Engineer: What surface does this antibody Fv cover on its target, the mRNA interferase HigB from Planctomycetia?

Target: MNIISRPAILEAQRRHPRCRKWLEEWWRNARSAQWTSLEDVRRTYPSADQVNKFLIFDAPEAKRLIVGIRYSRETPYRGGTLFVKEFLTHSDYVRGNWKKG

Starting Fv: VH: DVQLQESGPSLVKPSQTLSLTCSVTGDTMEFNLWSWIRKFPGNRLEYMGYVFFDGDKYYNPSLKSRISITRDTSKNQYYLDLNSVTTEDTATYYCANNNLPYWGQGTLVTVSA VL: DIVLTQSPATLSVTPGNSVSLSCRASQSILDVLHWYQQKSHESPRLLIKFASELLSGIPSRFSGSGSGTDFTLSINSVETEDFGMYFCQQNYAYALTFGGGTKLEIK

Here is the predicted structure of the unmutated complex.
Amino acid sequence: MNIISRPAILEAQRRHPRCRKWLEEWWRNARSAQWTSLEDVRRTYPSADQVNKFLIFDAPEAKRLIVGIRYSRETPYRGGTLFVKEFLTHSDYVRGNWKKG
Amino acid sequence: DVQLQESGPSLVKPSQTLSLTCSVTGDTMEFNLWSWIRKFPGNRLEYMGYVFFDGDKYYNPSLKSRISITRDTSKNQYYLDLNSVTTEDTATYYCANNNLPYWGQGTLVTVSA
Amino acid sequence: DIVLTQSPATLSVTPGNSVSLSCRASQSILDVLHWYQQKSHESPRLLIKFASELLSGIPSRFSGSGSGTDFTLSINSVETEDFGMYFCQQNYAYALTFGGGTKLEIK
């Protein structure tokens, strides 16, 4: 997958150092993946969910990684693209403000 | 295909604000970083900043208090404002999709008294 | 800021020969390094992303390699249309930065 952007992952790690290892693993898995559907995502991340055009990944420490998704068959660009939106605490995720963007 | 086109003045006086518009066409606009990049005389490129589809912004610290990047999604446009320009701001200005292959044609802006 | 140092500044080559262009980062940037081509009077064109991923529509004579701090763009059997400027760009950390460029010119 194409991922926009690596600085967003670094910022998430800076704010949440306990999630650093998971975020690096997520980056590696997503970069090497060729996800064409939520079913493909769930082969690696069984608890992943999709709300509209956003994937939600369960991270350690009750965090959530919110990622916009354009699967490769839905874009004129070669390969699918992931858009790192937010890395949220449980409380911020439950508030639902991330859905507005 | 995504197409980007810069528009605005080609000449700006020192101490004024440089204001540019990028008009975007194509069906990929929702999930993108909308960037401004400039190329100085001598082929040096500088990443100026972006606005993300959710309203998040990044500005190069070298431009910090002088730069503003805004968007109007209803017009499919985004904008650069660069305050208090000097002759050192003379460059070709590009709008671009960050991490995608599309750049505008570029517009030369000369800052001269 | 992460400094990207490109070498050589100018590379003269006879068409048909192969070349390699170097980009060195001041710190590890994993593989988050992109290569652009800019011909005279044209906008930059993305050739390679993530050090080695060739974009669709780019000739297979272009390839990229490297990770960490040392990166290489290779052109096997240079064609006359390949002459111009080549820039590397890191998207690993803010501030996002470009290399100083390598000019590829006819010998």

Analyst: The heavy chain covers strands around target Ile4 and Phe83, bordered by lysines and arginine. The light chain covers helices bearing Arg6, Pro7, Trp27 and Arg31. Numbering is sequential along each chain. All structures and binding effects here are computed, with no experimental test.

Engineer: The first trial is light-chain p.Asn91Asp + p.Tyr94Asn. Asn91 grazes target Ser5, Arg6 and Pro7, and Tyr94 rests on Pro7. What happens?

Analyst: Computed binding goes down sharply, and no reliable pose emerges. Losing the ring against proline may matter, but so may the added charge.

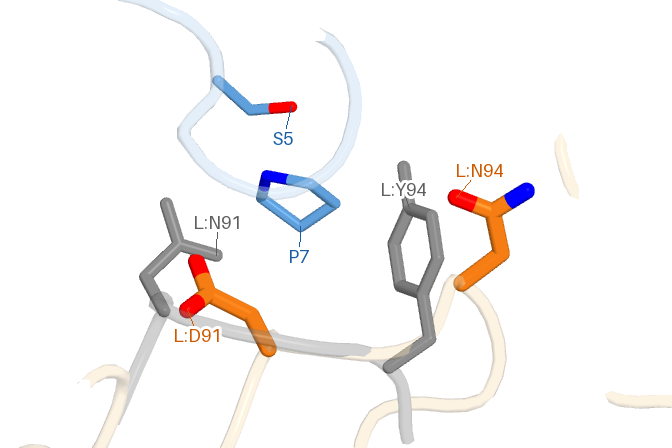
Light-chain p.Asn91Asp + p.Tyr94Asn near target Ser5 and Pro7, with old side chains gray, new ones orange and target residues blue. Here and below, any dashes link polar atoms that lie close in one sampled model; the text follows the consensus of the predictions, so the two can differ.

Engineer: And heavy-chain p.Asn98Lys + light-chain p.Tyr94Arg? Asn98 brushes target Ile4, while Tyr94 covers Pro7.

Analyst: The pair is predicted to diminish binding greatly, leaving the placement uncertain. Positive charges may suit this basic surface poorly.

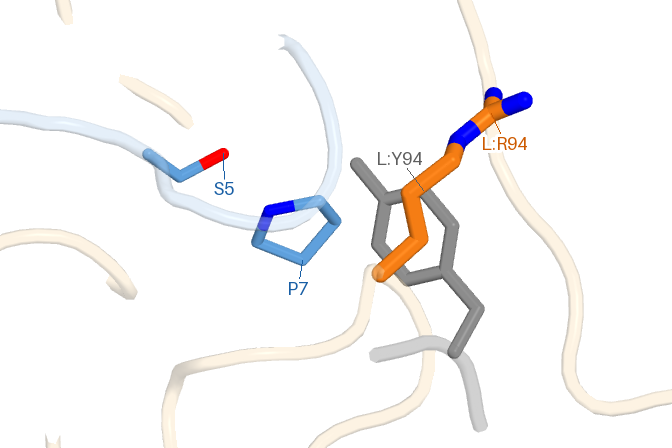
Light-chain p.Tyr94Arg, overlaid on the earlier pose, with target Ser5 and Pro7.

Engineer: Heavy-chain Asn32 just reaches target Phe83. What about p.Asn32Arg alone?

Analyst: Computed binding goes far down, without a dependable pose. Arginine is probably too bulky or too positive here.

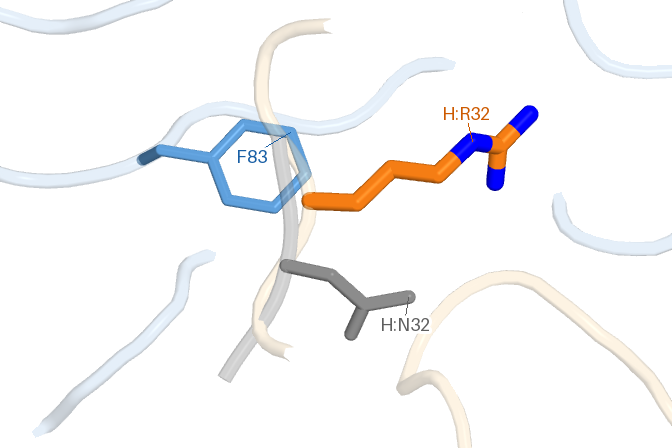
Heavy-chain p.Asn32Arg beside target Phe83.

Engineer: Heavy-chain Leu33 sits against target Ile4. How does p.Leu33Ile fare?

Analyst: It is predicted to boost binding and becomes the current lead. Ile33 keeps that hydrophobic contact. Heavy-chain Asp27 gains a salt bridge to target Arg70, while heavy-chain Asn98 and light-chain Lys49 engage target Tyr77, suggesting a subtle resettling of the interface.

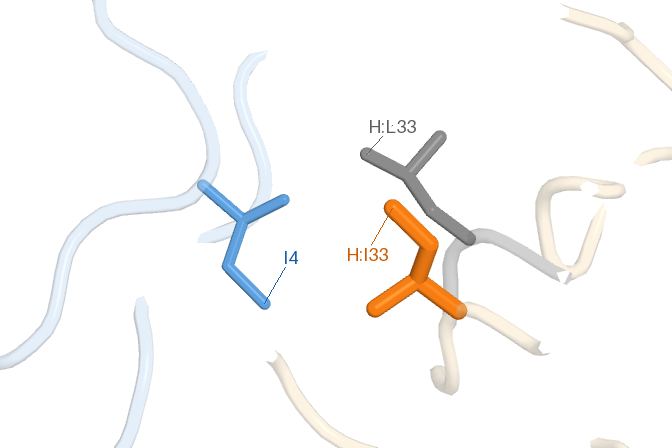
Heavy-chain p.Leu33Ile beside target Ile4.

Engineer: Next is heavy-chain p.Glu30Leu + light-chain p.Tyr94Phe. Glu30 skims target Arg70, and Tyr94 lies on Pro7.

Analyst: Computed binding goes down steeply. The pose changes, putting Phe94 on target Pro76 and Tyr77, and Leu30 faintly against Lys53 and Gly101. The lost acid or hydroxyl may have helped set the orientation.

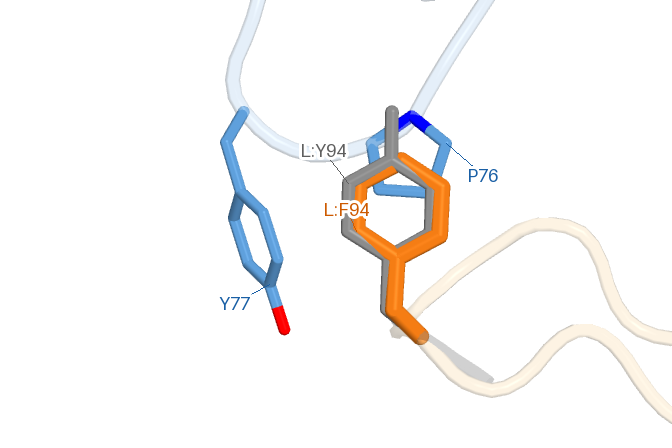
Light-chain p.Tyr94Phe, with the binders superimposed, and target Pro76 and Tyr77.

Engineer: What of heavy-chain p.Asn32Gly + p.Pro101Ala? Asn32 lightly touches target Arg70 and Phe83, and Pro101 brushes Pro76 and Tyr77.

Analyst: Computed binding goes up, and both enter the current lead. Gly32 only grazes Phe83, and Ala101 has no stable contact. However, heavy-chain Glu30 gains a backbone hydrogen bond with target Lys53, and heavy-chain Phe52 reaches Val84 and Lys85. Smaller, more flexible residues may let the loops settle, though neither replacement is isolated.

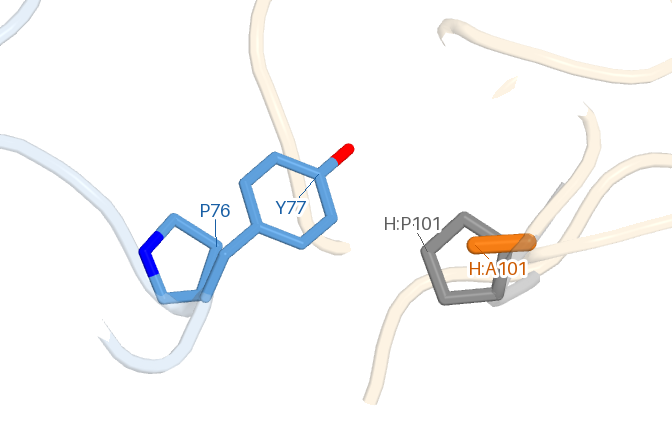
Heavy-chain p.Pro101Ala near target Pro76 and Tyr77.

Engineer: Now heavy-chain p.Ile33Leu + light-chain p.Leu54Ser. Ile33 meets target Ile4, while Leu54 has no lasting contact.

Analyst: Together they are predicted to boost binding, so the current lead takes both. The restored Leu33 still meets Ile4, and Ser54 stays off the target. Some heavy-chain contacts disappear, including a Glu30 salt bridge to target Lys53, so the contacts leave this gain unexplained.

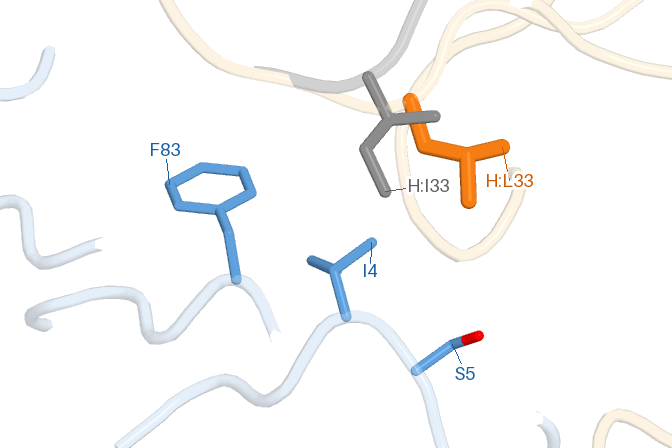
Heavy-chain p.Ile33Leu with target Ile4, Ser5 and Phe83.

Engineer: And light-chain p.Ser56Asp + p.Asn91Lys? Ser56 grazes target Arg78, and Asn91 skirts Ser5 through Pro7.

Analyst: Computed binding goes down. Asp56 forms a salt bridge with Arg78, but light-chain Asp31 loses its bridge to target Arg31, and light-chain Tyr92 leaves Arg6. Lys91, barely reaching Arg6 and Pro7, may disturb this positive patch.

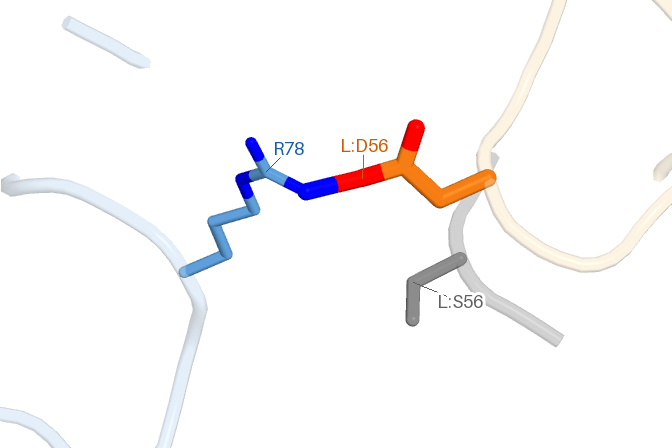
Light-chain p.Ser56Asp beside target Arg78.

Engineer: Heavy-chain Lys57 makes no steady target contact. What does p.Lys57Thr do?

Analyst: Computed binding is essentially unchanged, and the current lead stays. Threonine also makes no contact, which probably explains the tolerance.

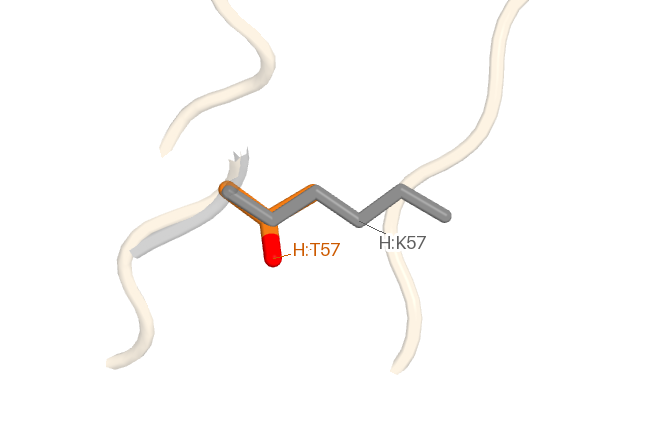
Heavy-chain p.Lys57Thr, with no target residue close enough to draw.

Engineer: Consider heavy-chain p.Leu33Pro + light-chain p.Asn91Asp. Leu33 contacts target Ile4, and Asn91 borders Ser5 through Pro7.

Analyst: This is predicted to diminish binding. Pro33 retains Ile4 and Asp91 brushes Arg6 and Pro7, but heavy-chain Glu30, Phe53 and Asn98 lose contacts with target Lys53, Phe83 and Ile4, respectively. Proline may distort its loop, though the aspartate could contribute.

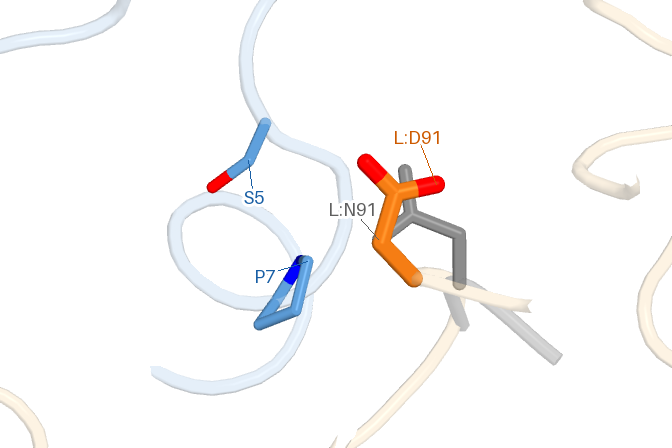
Light-chain p.Asn91Asp near target Ser5 and Pro7.

Engineer: How about heavy-chain p.Thr28Ser + p.Ala101Gln? Thr28 just touches target Arg70, and Ala101 holds no contact.

Analyst: Computed binding stays about level, so neither is kept. Neither new residue engages the target, suggesting that both are peripheral.

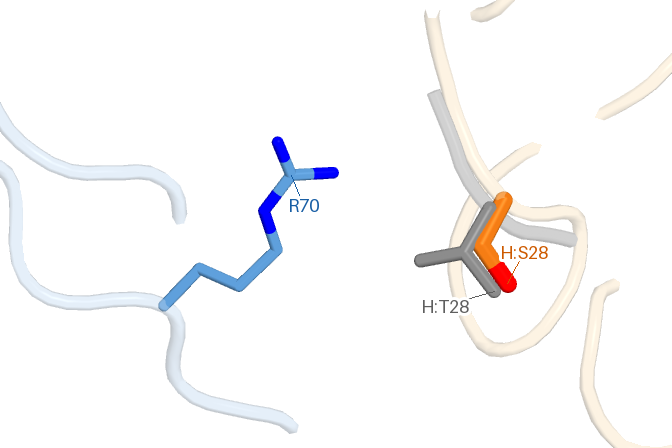
Heavy-chain p.Thr28Ser near target Arg70.

Engineer: Take heavy-chain p.Leu33Trp + light-chain p.Tyr94Thr. Leu33 rests on target Ile4, and Tyr94 now hydrogen-bonds to Ser5 while covering Pro7.

Analyst: Computed binding goes down heavily. Trp33 spans Ile4 and Ser5, but Thr94 scarcely reaches Pro7, and light-chain Asp31 and Tyr92 lose target Arg31 and Arg6. Tryptophan may crowd the site, while threonine seems too short to replace tyrosine.

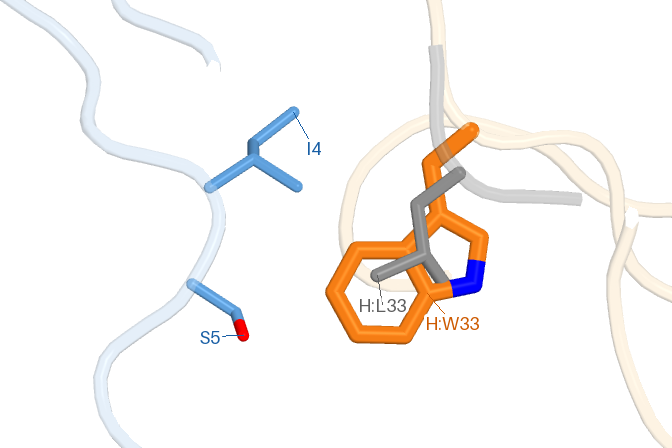
Heavy-chain p.Leu33Trp beside target Ile4 and Ser5.

Engineer: What about heavy-chain p.Phe53Leu + p.Tyr102Met? Phe53 nestles against target Lys53, Phe54, Phe83 and Gly101, and Tyr102 against Tyr77.

Analyst: These replacements are predicted to diminish binding. Leu53 only skims Phe54, Phe83 and Lys85, and Met102 loses contact. Flat rings probably fit these aromatic patches better.

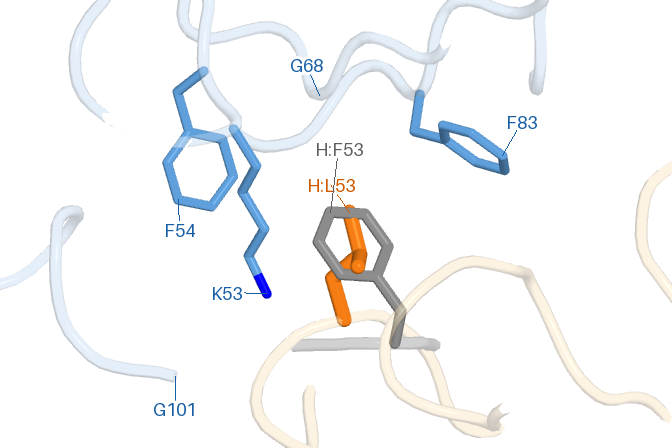
Heavy-chain p.Phe53Leu with target Lys53, Phe54, Gly68, Phe83 and Gly101.

Engineer: And heavy-chain p.Phe31Ala + p.Phe52Ile? Phe31 lies against target Lys53, Arg70 and Phe83, and Phe52 against Phe83 and Val84.

Analyst: Computed binding goes far down, with no trustworthy pose. Removing both rings likely dismantles the hydrophobic cluster around Phe83.

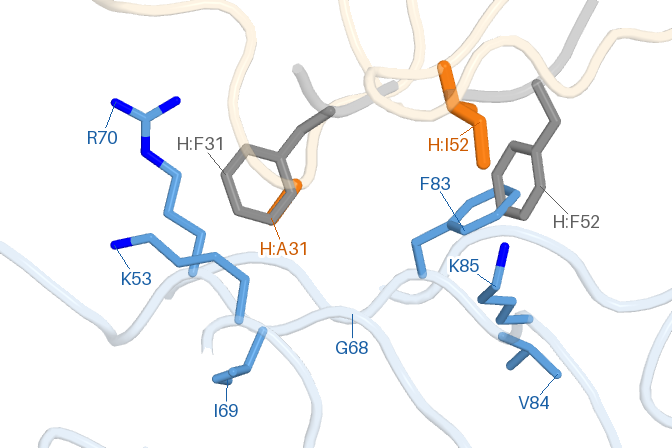
Heavy-chain p.Phe31Ala + p.Phe52Ile with target Lys53, Arg70, Phe83 and Val84.

Engineer: Light-chain Asp31 forms a salt bridge with target Arg31, and Phe50 covers Trp27 and Arg31. What follows from p.Asp31Arg + p.Phe50Val?

Analyst: Computed binding goes down. The new arginine finds no partner, and Val50 merely grazes target Arg6. Charge repulsion and lost aromatic packing are both plausible causes.

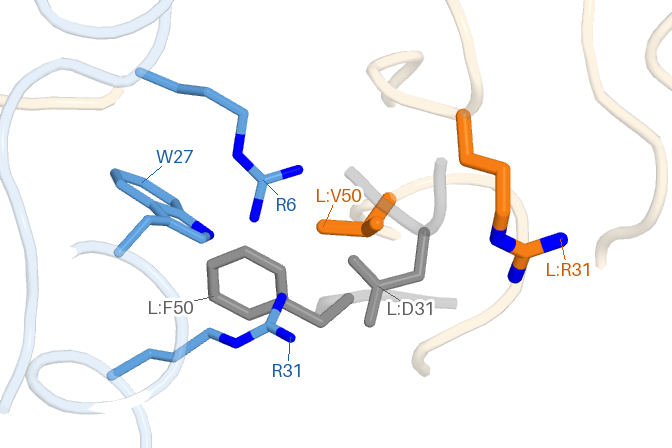
Light-chain p.Asp31Arg + p.Phe50Val with target Arg6, Trp27 and Arg31.

Engineer: Then heavy-chain p.Tyr102Leu + light-chain p.Leu30Phe? Tyr102 leans on target Tyr77, and Leu30 brushes Arg6 and Glu24.

Analyst: The combination is predicted to diminish binding. Neither new residue keeps a contact. Like methionine, leucine misses Tyr77, hinting that the ring matters, though both came with another replacement.

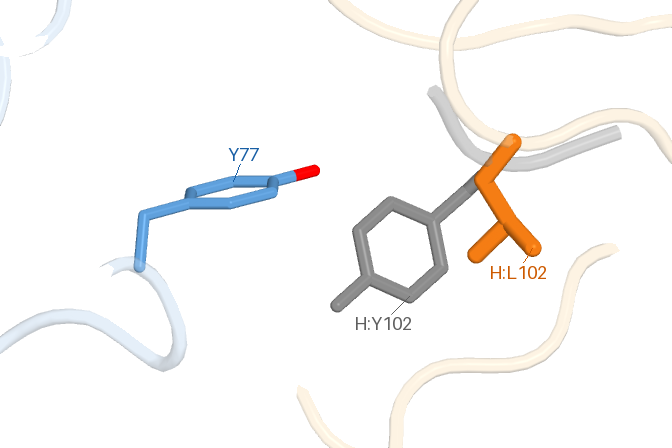
Heavy-chain p.Tyr102Leu near target Tyr77.

Engineer: And light-chain p.Tyr92Lys + p.Ala93Pro? Tyr92 lies on target Arg6 and Leu10, and Ala93 grazes Pro7 and Leu10.

Analyst: Computed binding goes down markedly. Pro93 meets target Pro7 and Glu11, but Lys92 only brushes Pro7, and light-chain Tyr94 slips off it. The lost ring, added charge or stiffened loop could each spoil the fit.

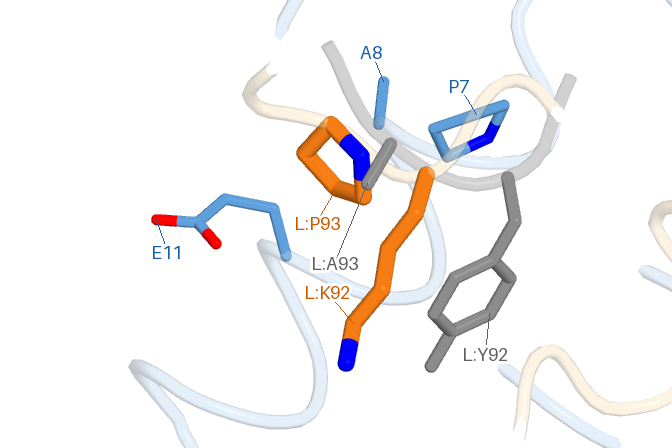
Light-chain p.Tyr92Lys + p.Ala93Pro, with the binders superimposed, and target Pro7, Ala8 and Glu11.

Engineer: Which design is best overall?

Analyst: The one carrying heavy-chain p.Asn32Gly + p.Pro101Ala + light-chain p.Leu54Ser, with heavy-chain Leu33 restored. Its predicted binding is far above the starting design's, and its modelled interface is confident.

Final Fv: VH: DVQLQESGPSLVKPSQTLSLTCSVTGDTMEFGLWSWIRKFPGNRLEYMGYVFFDGDKYYNPSLKSRISITRDTSKNQYYLDLNSVTTEDTATYYCANNNLAYWGQGTLVTVSA VL: DIVLTQSPATLSVTPGNSVSLSCRASQSILDVLHWYQQKSHESPRLLIKFASESLSGIPSRFSGSGSGTDFTLSINSVETEDFGMYFCQQNYAYALTFGGGTKLEIK

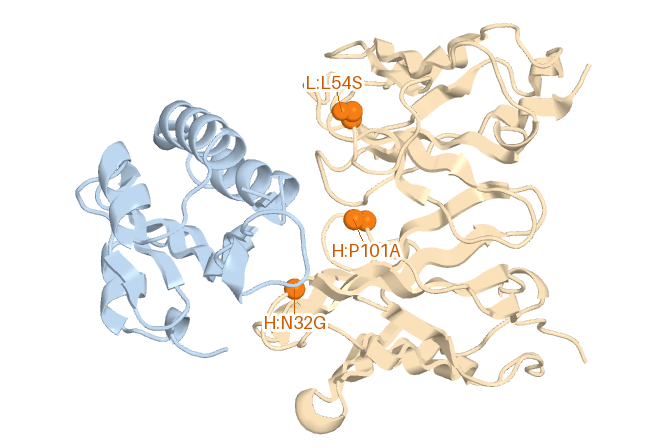
The final complex, with the target pale blue, the binder pale orange and side chains that differ from the start as orange spheres.

Engineer: So what does this target want from a binder?

Analyst: The predictions favor aromatic packing bordered by acids, although paired replacements leave individual contributions uncertain. Heavy-chain Phe31, Phe52 and Phe53 surround target Phe83, heavy-chain Tyr102 meets Tyr77, and leucine or isoleucine at heavy-chain 33 covers Ile4. Light-chain Phe50 lies on target Trp27, Tyr92 on Arg6 and Leu10, and Tyr94 on Pro7 with a hydrogen bond to Ser5.

Heavy-chain Asp27 and Asp54 pair with target Arg70 and Lys85, and light-chain Asp31 and Glu53 with Arg31. Glycine suits heavy-chain 32, while heavy-chain 28, 57 and 101 appear tolerant. The predictions argue against removing the rings, adding positive charge at the interface, placing proline or tryptophan at heavy-chain 33, or gaining a peripheral salt bridge at the cost of established contacts.